User: The target is a YdhG-like domain-containing protein from Alphaproteobacteria, possibly just one domain of it: MSNDIAKFCTMVEDRFTPTIKALANIILQNDAAAIRSIGKMMSSDALLYCQQDIMKYAITCHAKHISLHLMPIYCYADIHTKYKNLIKAGKFQKGCINFSNLDDIPLMEIGQMIVECAAKPYPTQYQLDRLLK

The starting design is a 78-residue minibinder: SDRELFEELQRIFEEAKTEAELQRRFLELLEGSADGEESRRLQAEFRKFLAEQDIESLDDLKFAVWFFFQAHFPGAFR

Folding the sequences together gives this model.
């Protein structure tokens, strides 16, 4: 079976590869319930992480930045607020972090954020309720 | 159905030429997605979500809309 991280990295510019590998491995190391695959987010190739077939994280590569998408920081404002204050090397939006400067990515803090995401219920009760409709 | 909403979303992404057009059409999609109370809640949540995004291009808006759609319509992806 091919390594999904290595395969995804053939689809992006070489300069993004170390950061993509680091982020993908941090998710693997800190949230074992999230299952990785190569998929699509919109029309873009993505490294997807799903829990119970619901997207939890994704890594996408753009022209000038890498996006780390995290459904838990959209769903749980306490995690979003905490890590927006601790992670200065990225640009926070409501459900993702955009990394344009790849030299200063704070991998320890990102790992801690993933640990906290993994500790929250997922899928959320709201998502489960939507699935029953 | 969620699948029909997903197909409509894809058409919106293919056809919309401006951020304003994309926003309008997605709000219409949300209006048709549920009864009046739930659709108004979804529209309000979407407006609140966008206020917290940094949208600099049409592509930025498409990714934000896609993320919101996945968060609120997880069944469309099954």
């Amino acid at each position: 079976m091919s390594n999904d991280i290595a395969k995804f990295c053939t689809m992006v510019e070489d300069r993004f590869t170390p950061t993509i590998k680091a982020l993908a491995n941090i998710i693997l190391q800190n949230d074992a319930a999230a299952i990785r695959s190569i998929g699509k987010m919109m029309s873009s190739d993505a490294l997807l992480y799903c829990q119970q077939d619901i997207m939890k994280y994704a890594i996408t590569c753009h022209a000038k930045h890498i996006s780390l998408h995290l459904m838990p920081i959209y769903c749980y404002a306490d995690i979003h607020t905490k890590y927006k204050n601790l992670i200065k090397a990225g640009k926070f939006q409501k459900g993702c972090i955009n990394f344009s400067n790849l030299d200063d990515i704070p991998l320890m803090e990102i790992g801690q954020m993933i640990v906290e995401c993994a500790a929250k219920p997922y899928p959320t009760q709201y998502q489960l309720d939507r699935l029953l409709k | 159905s969620d699948r029909e909403l997903f197909e409509e979303l894809q058409r919106i992404f293919e056809e919309a030429k401006t951020e304003a057009e994309l926003q309008r059409r997605f709000l219409e999609l949300l209006e048709g997605s549920a009864d009046g109370e739930e659709s108004r809640r979804l529209q309000a949540e979407f407006r609140k979500f966008l206020a917290e995004q940094d949208i600099e291009s049409l592509d930025d808006l498409k990714f934000a809309v896609w993320f919101f759609f996945q968060a609120h319509f997880p069944g469309a992806f099954r």

What is the site like?

Model: The target offers a nonpolar stretch around Met41, Met42, Met55, Met71 and Tyr74, a polar patch including His69, Lys91, Gln93 and Lys94, and a helix bearing Tyr126, Gln127, Arg130 and Leu131. The binder meets it mainly through its third and fourth helices and nearby loops. All structures and outcomes here are computed, not measured.

User: Does Pro74Met weaken or strengthen the starting design's binding?

Model: It greatly weakens predicted binding. The binder's loop residue Pro74 rests against the target's Ile54, Arg130 and Leu131. With methionine, no reliable bound arrangement emerges, so the cause is uncertain, though proline's rigid ring may shape this loop.

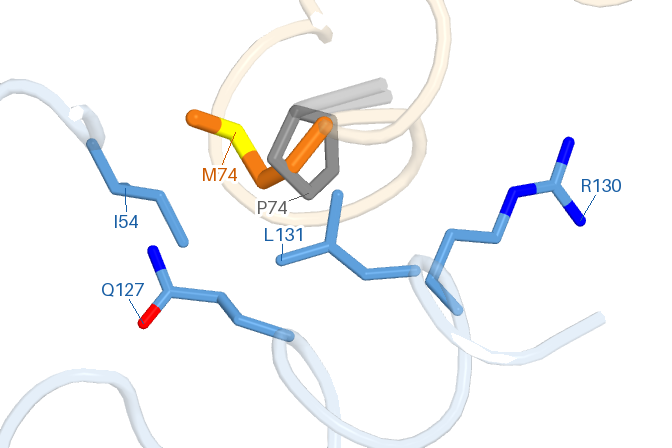
Pro74Met beside the target's Ile54, Arg130 and Leu131, with the old side chain gray, the new one orange and target residues blue. Dashes in these pictures mark polar contacts in a single prediction; the description keeps to bonds found in a majority of the models.

User: What happens to binding when the binder carries Glu56Asp?

Model: It probably stays level in the model. This loop glutamate only grazes the target's Lys91, and the shorter aspartate makes no lasting contact, so little seems to be at stake.

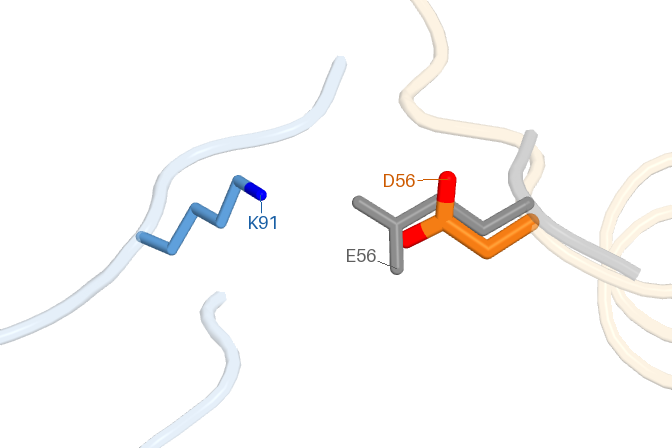
Glu56Asp near the target's Lys91.

User: What happens to affinity when Leu42Trp is introduced?

Model: Predicted affinity falls sharply. Leu42, in the binder's third helix, brushes the target's Tyr126 and Arg130. Tryptophan lies against Arg130 and hydrogen-bonds to Tyr126, while the binder's Arg41 loses its own bond to that tyrosine. The bulky ring may disrupt its neighbors.

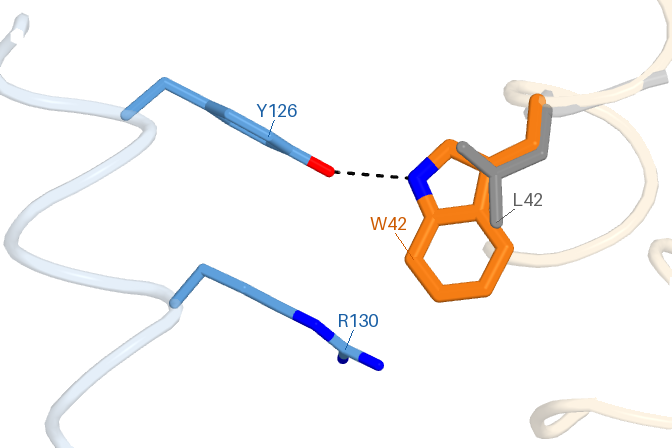
Leu42Trp with the target's Tyr126 and Arg130.

User: Does Gln53Leu weaken or strengthen binding?

Model: It is predicted to weaken it. The loop glutamine hydrogen-bonds to the backbone of the target's Lys94, whereas leucine can only lean on that residue. The binder's Asp54 also loses its salt bridge to the target's Lys91, and new packing elsewhere apparently fails to compensate. The starting design remains the current lead.

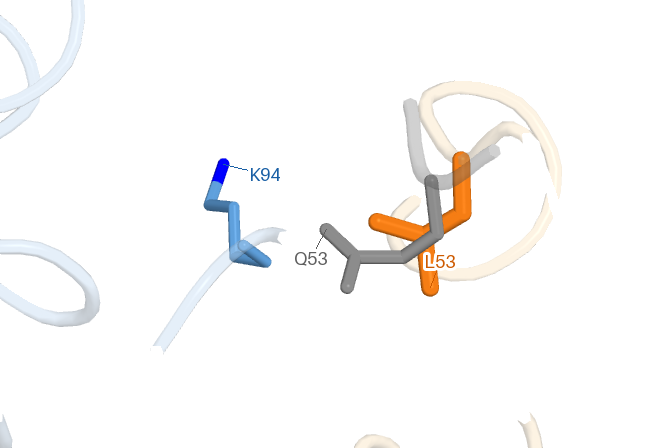
Gln53Leu by the target's Lys94, with the old binder overlaid on the new pose.

User: What happens when the binder carries Phe49Leu and Phe63Asn together?

Model: Modelled binding probably improves, making this the current lead. In the third helix, Leu49 keeps phenylalanine's contact with the target's Lys94 but drops Tyr74. In the fourth, Asn63 gives up packing on the target's Met41, Met42 and His62 for light contacts, including His69 and Gln93. The binder's Phe67 now reaches the target's His69 and Cys96, suggesting the helix settles differently. Neither edit can be credited alone.

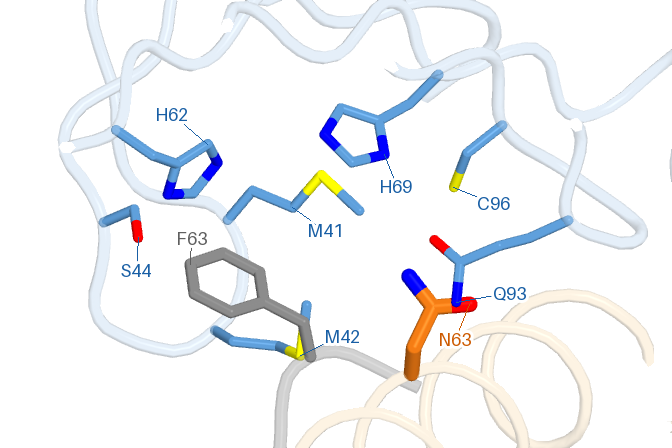
Phe63Asn among the target's Met41, Met42, His62, His69 and Gln93.

User: What happens to affinity with Pro74Arg?

Model: Computed affinity falls steeply. Proline nestles among the target's Ile54, Gln127, Arg130 and Leu131; arginine keeps only Leu131, and the binder's Arg78 loses its hold on the target too. With methionine's result, this suggests that long, flexible side chains cannot replace the compact ring.

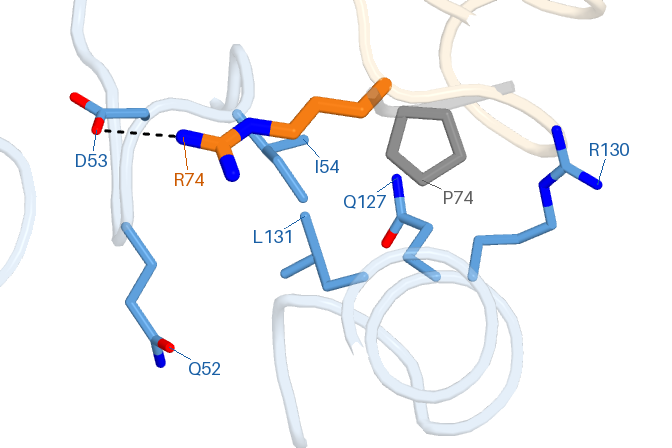
Pro74Arg with the target's Ile54, Gln127, Arg130 and Leu131.

User: Does Ala71Phe weaken or strengthen binding?

Model: It strengthens predicted binding and joins the current lead. Alanine, in the fourth helix, touches just the target's Tyr74. Phenylalanine also reaches Met71, Cys75, Tyr126 and Gln127, plausibly occupying space that a methyl group leaves empty.

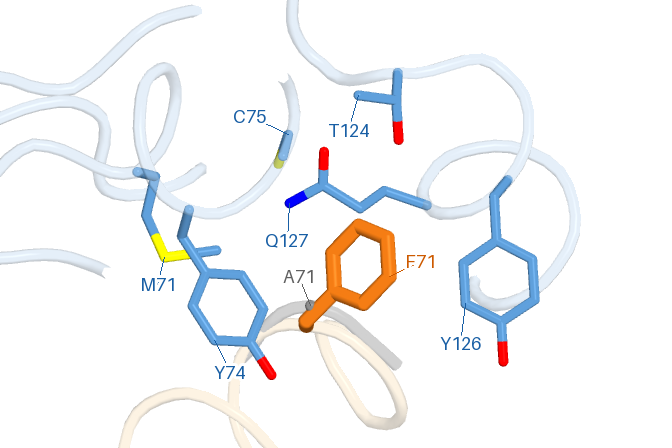
Ala71Phe among the target's Met71, Tyr74, Cys75, Tyr126 and Gln127.

User: What happens to binding with Asn63Met and Phe67Val?

Model: It probably stays level, by prediction, so neither is kept. Met63 trades asparagine's hydrogen bond to the target's Gln93 for packing on Met41 and His69. One turn along, Val67 retains only the target's Met71 and Tyr74 from phenylalanine's broad footprint. Contacts gained at the target's Lys91 and Lys94 may offset the losses.

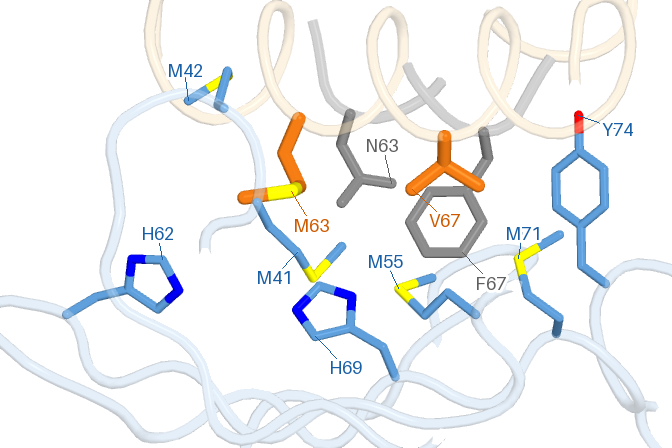
Asn63Met and Phe67Val near the target's Met41, His69, Met71 and Tyr74.

User: What happens to affinity when Asp60Glu is introduced?

Model: Predicted affinity holds steady. Asp60, in the fourth helix, skims the target's Gln93. The longer glutamate forms a salt bridge with Lys91 and a backbone hydrogen bond to Gln93, perhaps too exposed to water to add much.

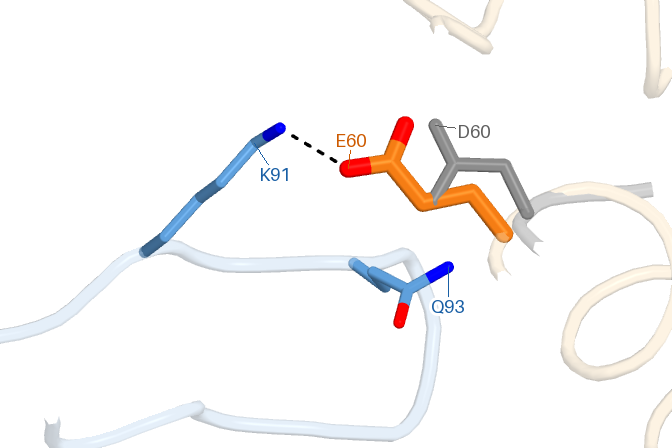
Asp60Glu with the target's Lys91 and Gln93.

User: Does Asn63Thr weaken or strengthen binding?

Model: Neither; predicted binding is steady. Threonine still sits against the target's Gln93 but lacks asparagine's hydrogen bond, which therefore looks dispensable at this step.

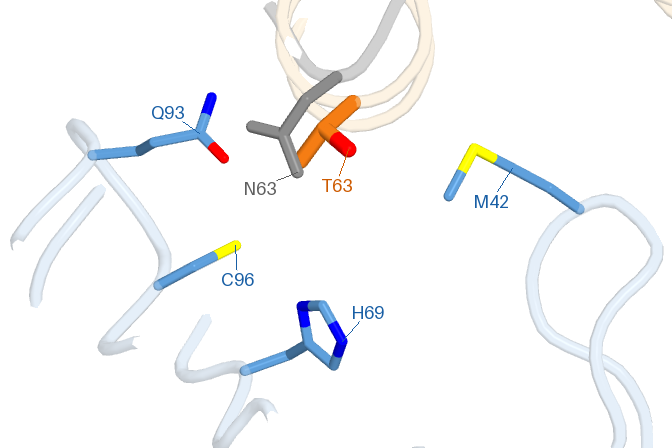
Asn63Thr near the target's His69 and Gln93.

User: What happens when the binder carries Asn63Tyr and Phe68Ile?

Model: Binding is expected to stay about level. Tyr63 leaves the target's Gln93 for Met41, Met42, His62 and His69, much like the original phenylalanine, so an aromatic ring can be tolerated here. Binder position 68, in the same helix, hardly meets the target's Tyr74 with either side chain.

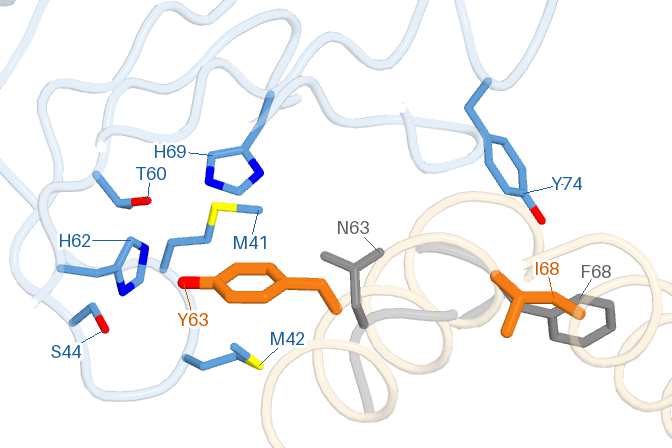
Asn63Tyr and Phe68Ile near the target's Met41, Met42, His62, His69 and Tyr74.

User: What happens to affinity with Arg78Phe?

Model: It holds steady in the model. The binder's terminal residue moves from the target's Leu131 to Asp53 and Ile54, apparently exchanging one peripheral contact for another.

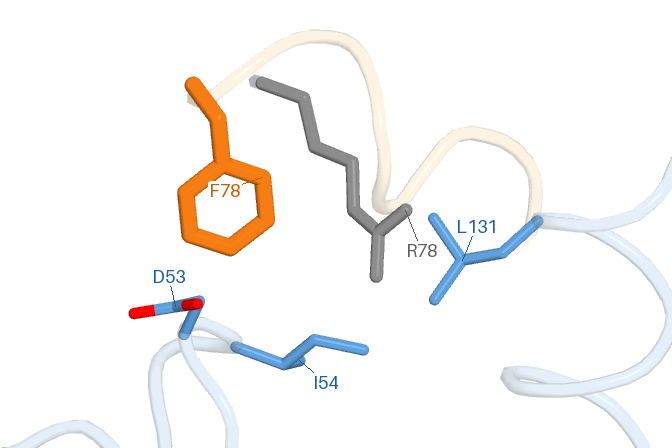
Arg78Phe with the target's Asp53, Ile54 and Leu131.

User: Do Asp60Ala and Phe71Asp together weaken or strengthen binding?

Model: Neither, as predicted; the current lead keeps Asp60 and Phe71. Ala60 stays marginal beside the target's Gln93. Asp71 loses the target's Cys75 and Tyr126 but touches Met71 and Tyr74 and hydrogen-bonds to Gln127. Reaching Gln127, which Ala71 does not, may matter more than having a ring, though the paired edit clouds this.

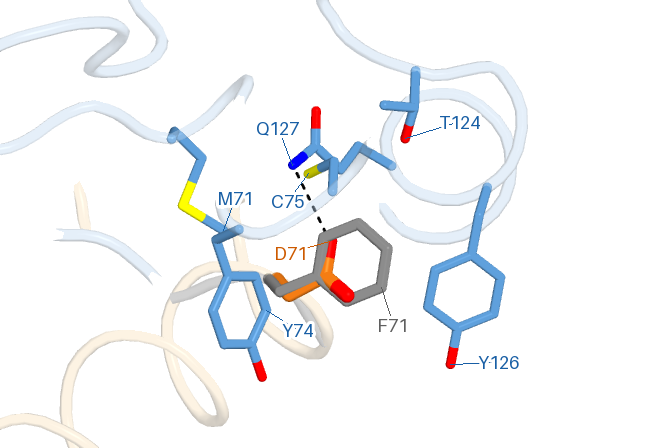
Phe71Asp among the target's Met71, Tyr74, Tyr126 and Gln127.

User: What happens to binding when the binder carries Phe73Trp?

Model: Modelled binding probably stays level. Either ring at this loop position makes only glancing contact with the target's Arg130, so the extra bulk seems to go unused.

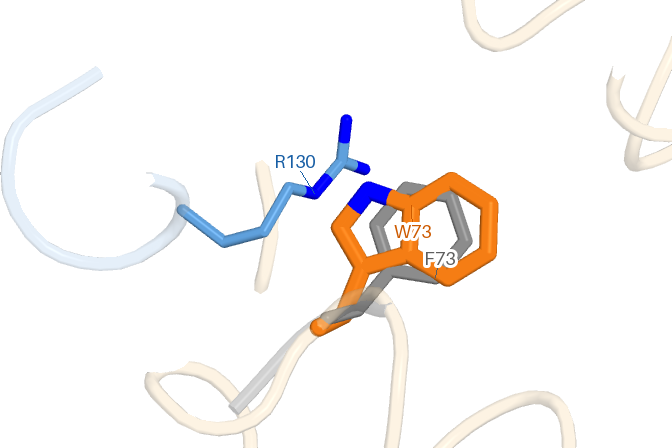
Phe73Trp near the target's Arg130.

User: What happens to affinity when Phe67Asp is introduced?

Model: Predicted affinity rises, and this becomes the current lead. Aspartate gives up the ring's packing on the target's Met41, Met55 and Cys96, keeps Met71, Tyr74 and Gly95, and hydrogen-bonds to His69. The binder's Phe6 and Leu9 also come to rest on the target's Met42. Valine brings no gain in its paired step, so the polar bond may count for more than shrinking alone.

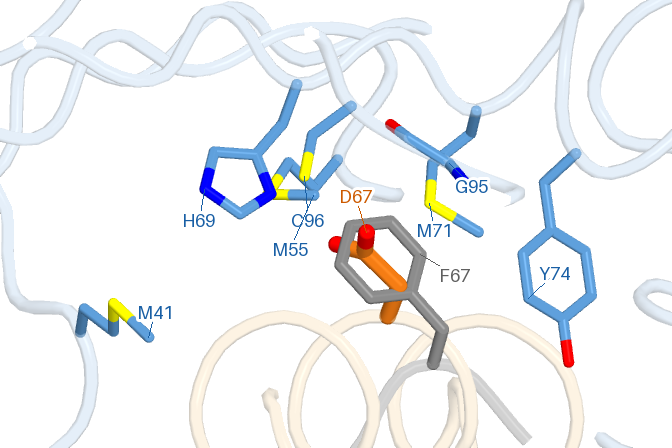
Phe67Asp among the target's Met41, Met55, His69, Met71, Tyr74 and Gly95.

User: Does Lys62Glu weaken or strengthen binding?

Model: Neither; computed binding is steady. This fourth-helix lysine brushes the target's Met41. Glutamate lies against Met42, while the binder's Phe6 and Leu9 lose that contact. Neither charge has a partner on the target, which may explain the indifference.

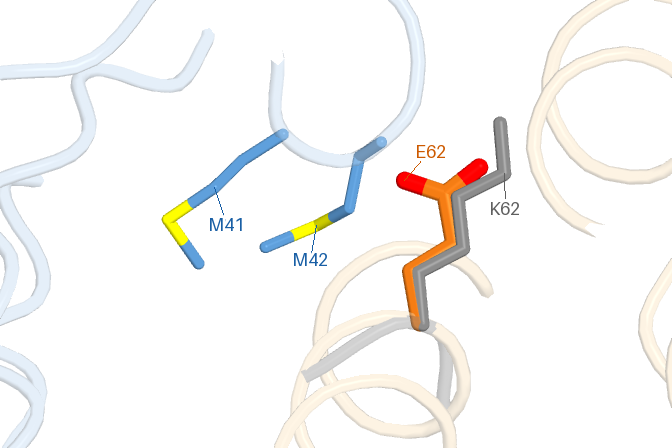
Lys62Glu by the target's Met41 and Met42.

User: What happens to binding with Gln70His?

Model: It is expected to stay about level. Glutamine, in the fourth helix, lies on the target's Met55 and Met71. Histidine keeps Met55 and makes a backbone hydrogen bond to Gln127, seemingly an even trade.

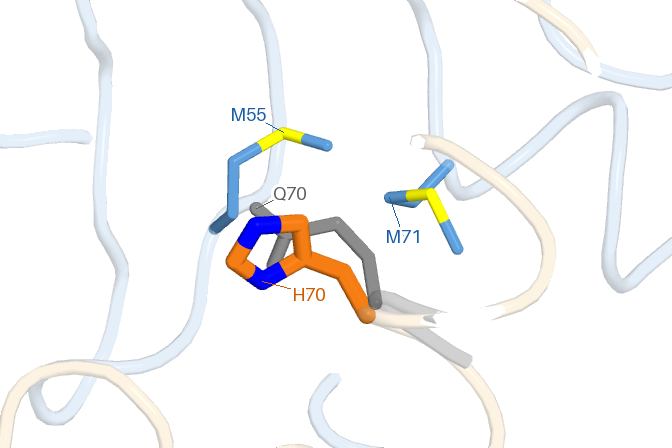
Gln70His with the target's Met55 and Met71.

User: Which design comes out best?

Model: The one carrying Phe49Leu, Phe63Asn, Ala71Phe and Phe67Asp. It is predicted to bind far better than the start, with a confidently modelled interface: SDRELFEELQRIFEEAKTEAELQRRFLELLEGSADGEESRRLQAEFRKLLAEQDIESLDDLKNAVWDFFQFHFPGAFR

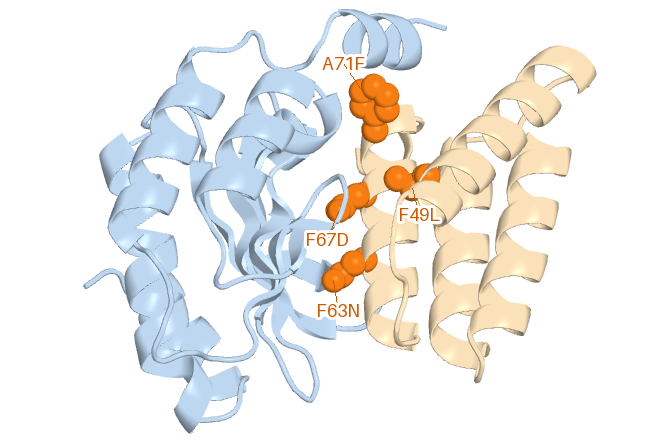
The final complex, with the target pale blue, the binder pale orange and side chains that differ from the start as orange spheres.

User: What does this target want from a binder?

Model: The predictions favor a fourth helix that mixes packing with well-placed polar groups. The binder's Trp66, never varied, covers the target's Met41, Leu48 and Met55. Beside it, aspartate is favored at binder position 67, bonding to the target's His69. Asn63, which arrives together with Leu49, ends up bonding to the target's Ser67, His69, Gln93 and Asn98, although other side chains are tolerated there before Asp67 is present. Binder position 71 does best with something longer than alanine that reaches the target's Gln127, such as phenylalanine.

At the edges, the predictions favor keeping the binder's Pro74 against the target's Ile54 and Leu131, and a hydrogen-bonding glutamine at binder position 53. They disfavor long side chains at 74, tryptophan at 42 and leucine at 53. The edits tried at binder positions 56, 60, 62, 68, 70, 73 and 78 make little difference, so an added contact alone is no promise of better predicted binding.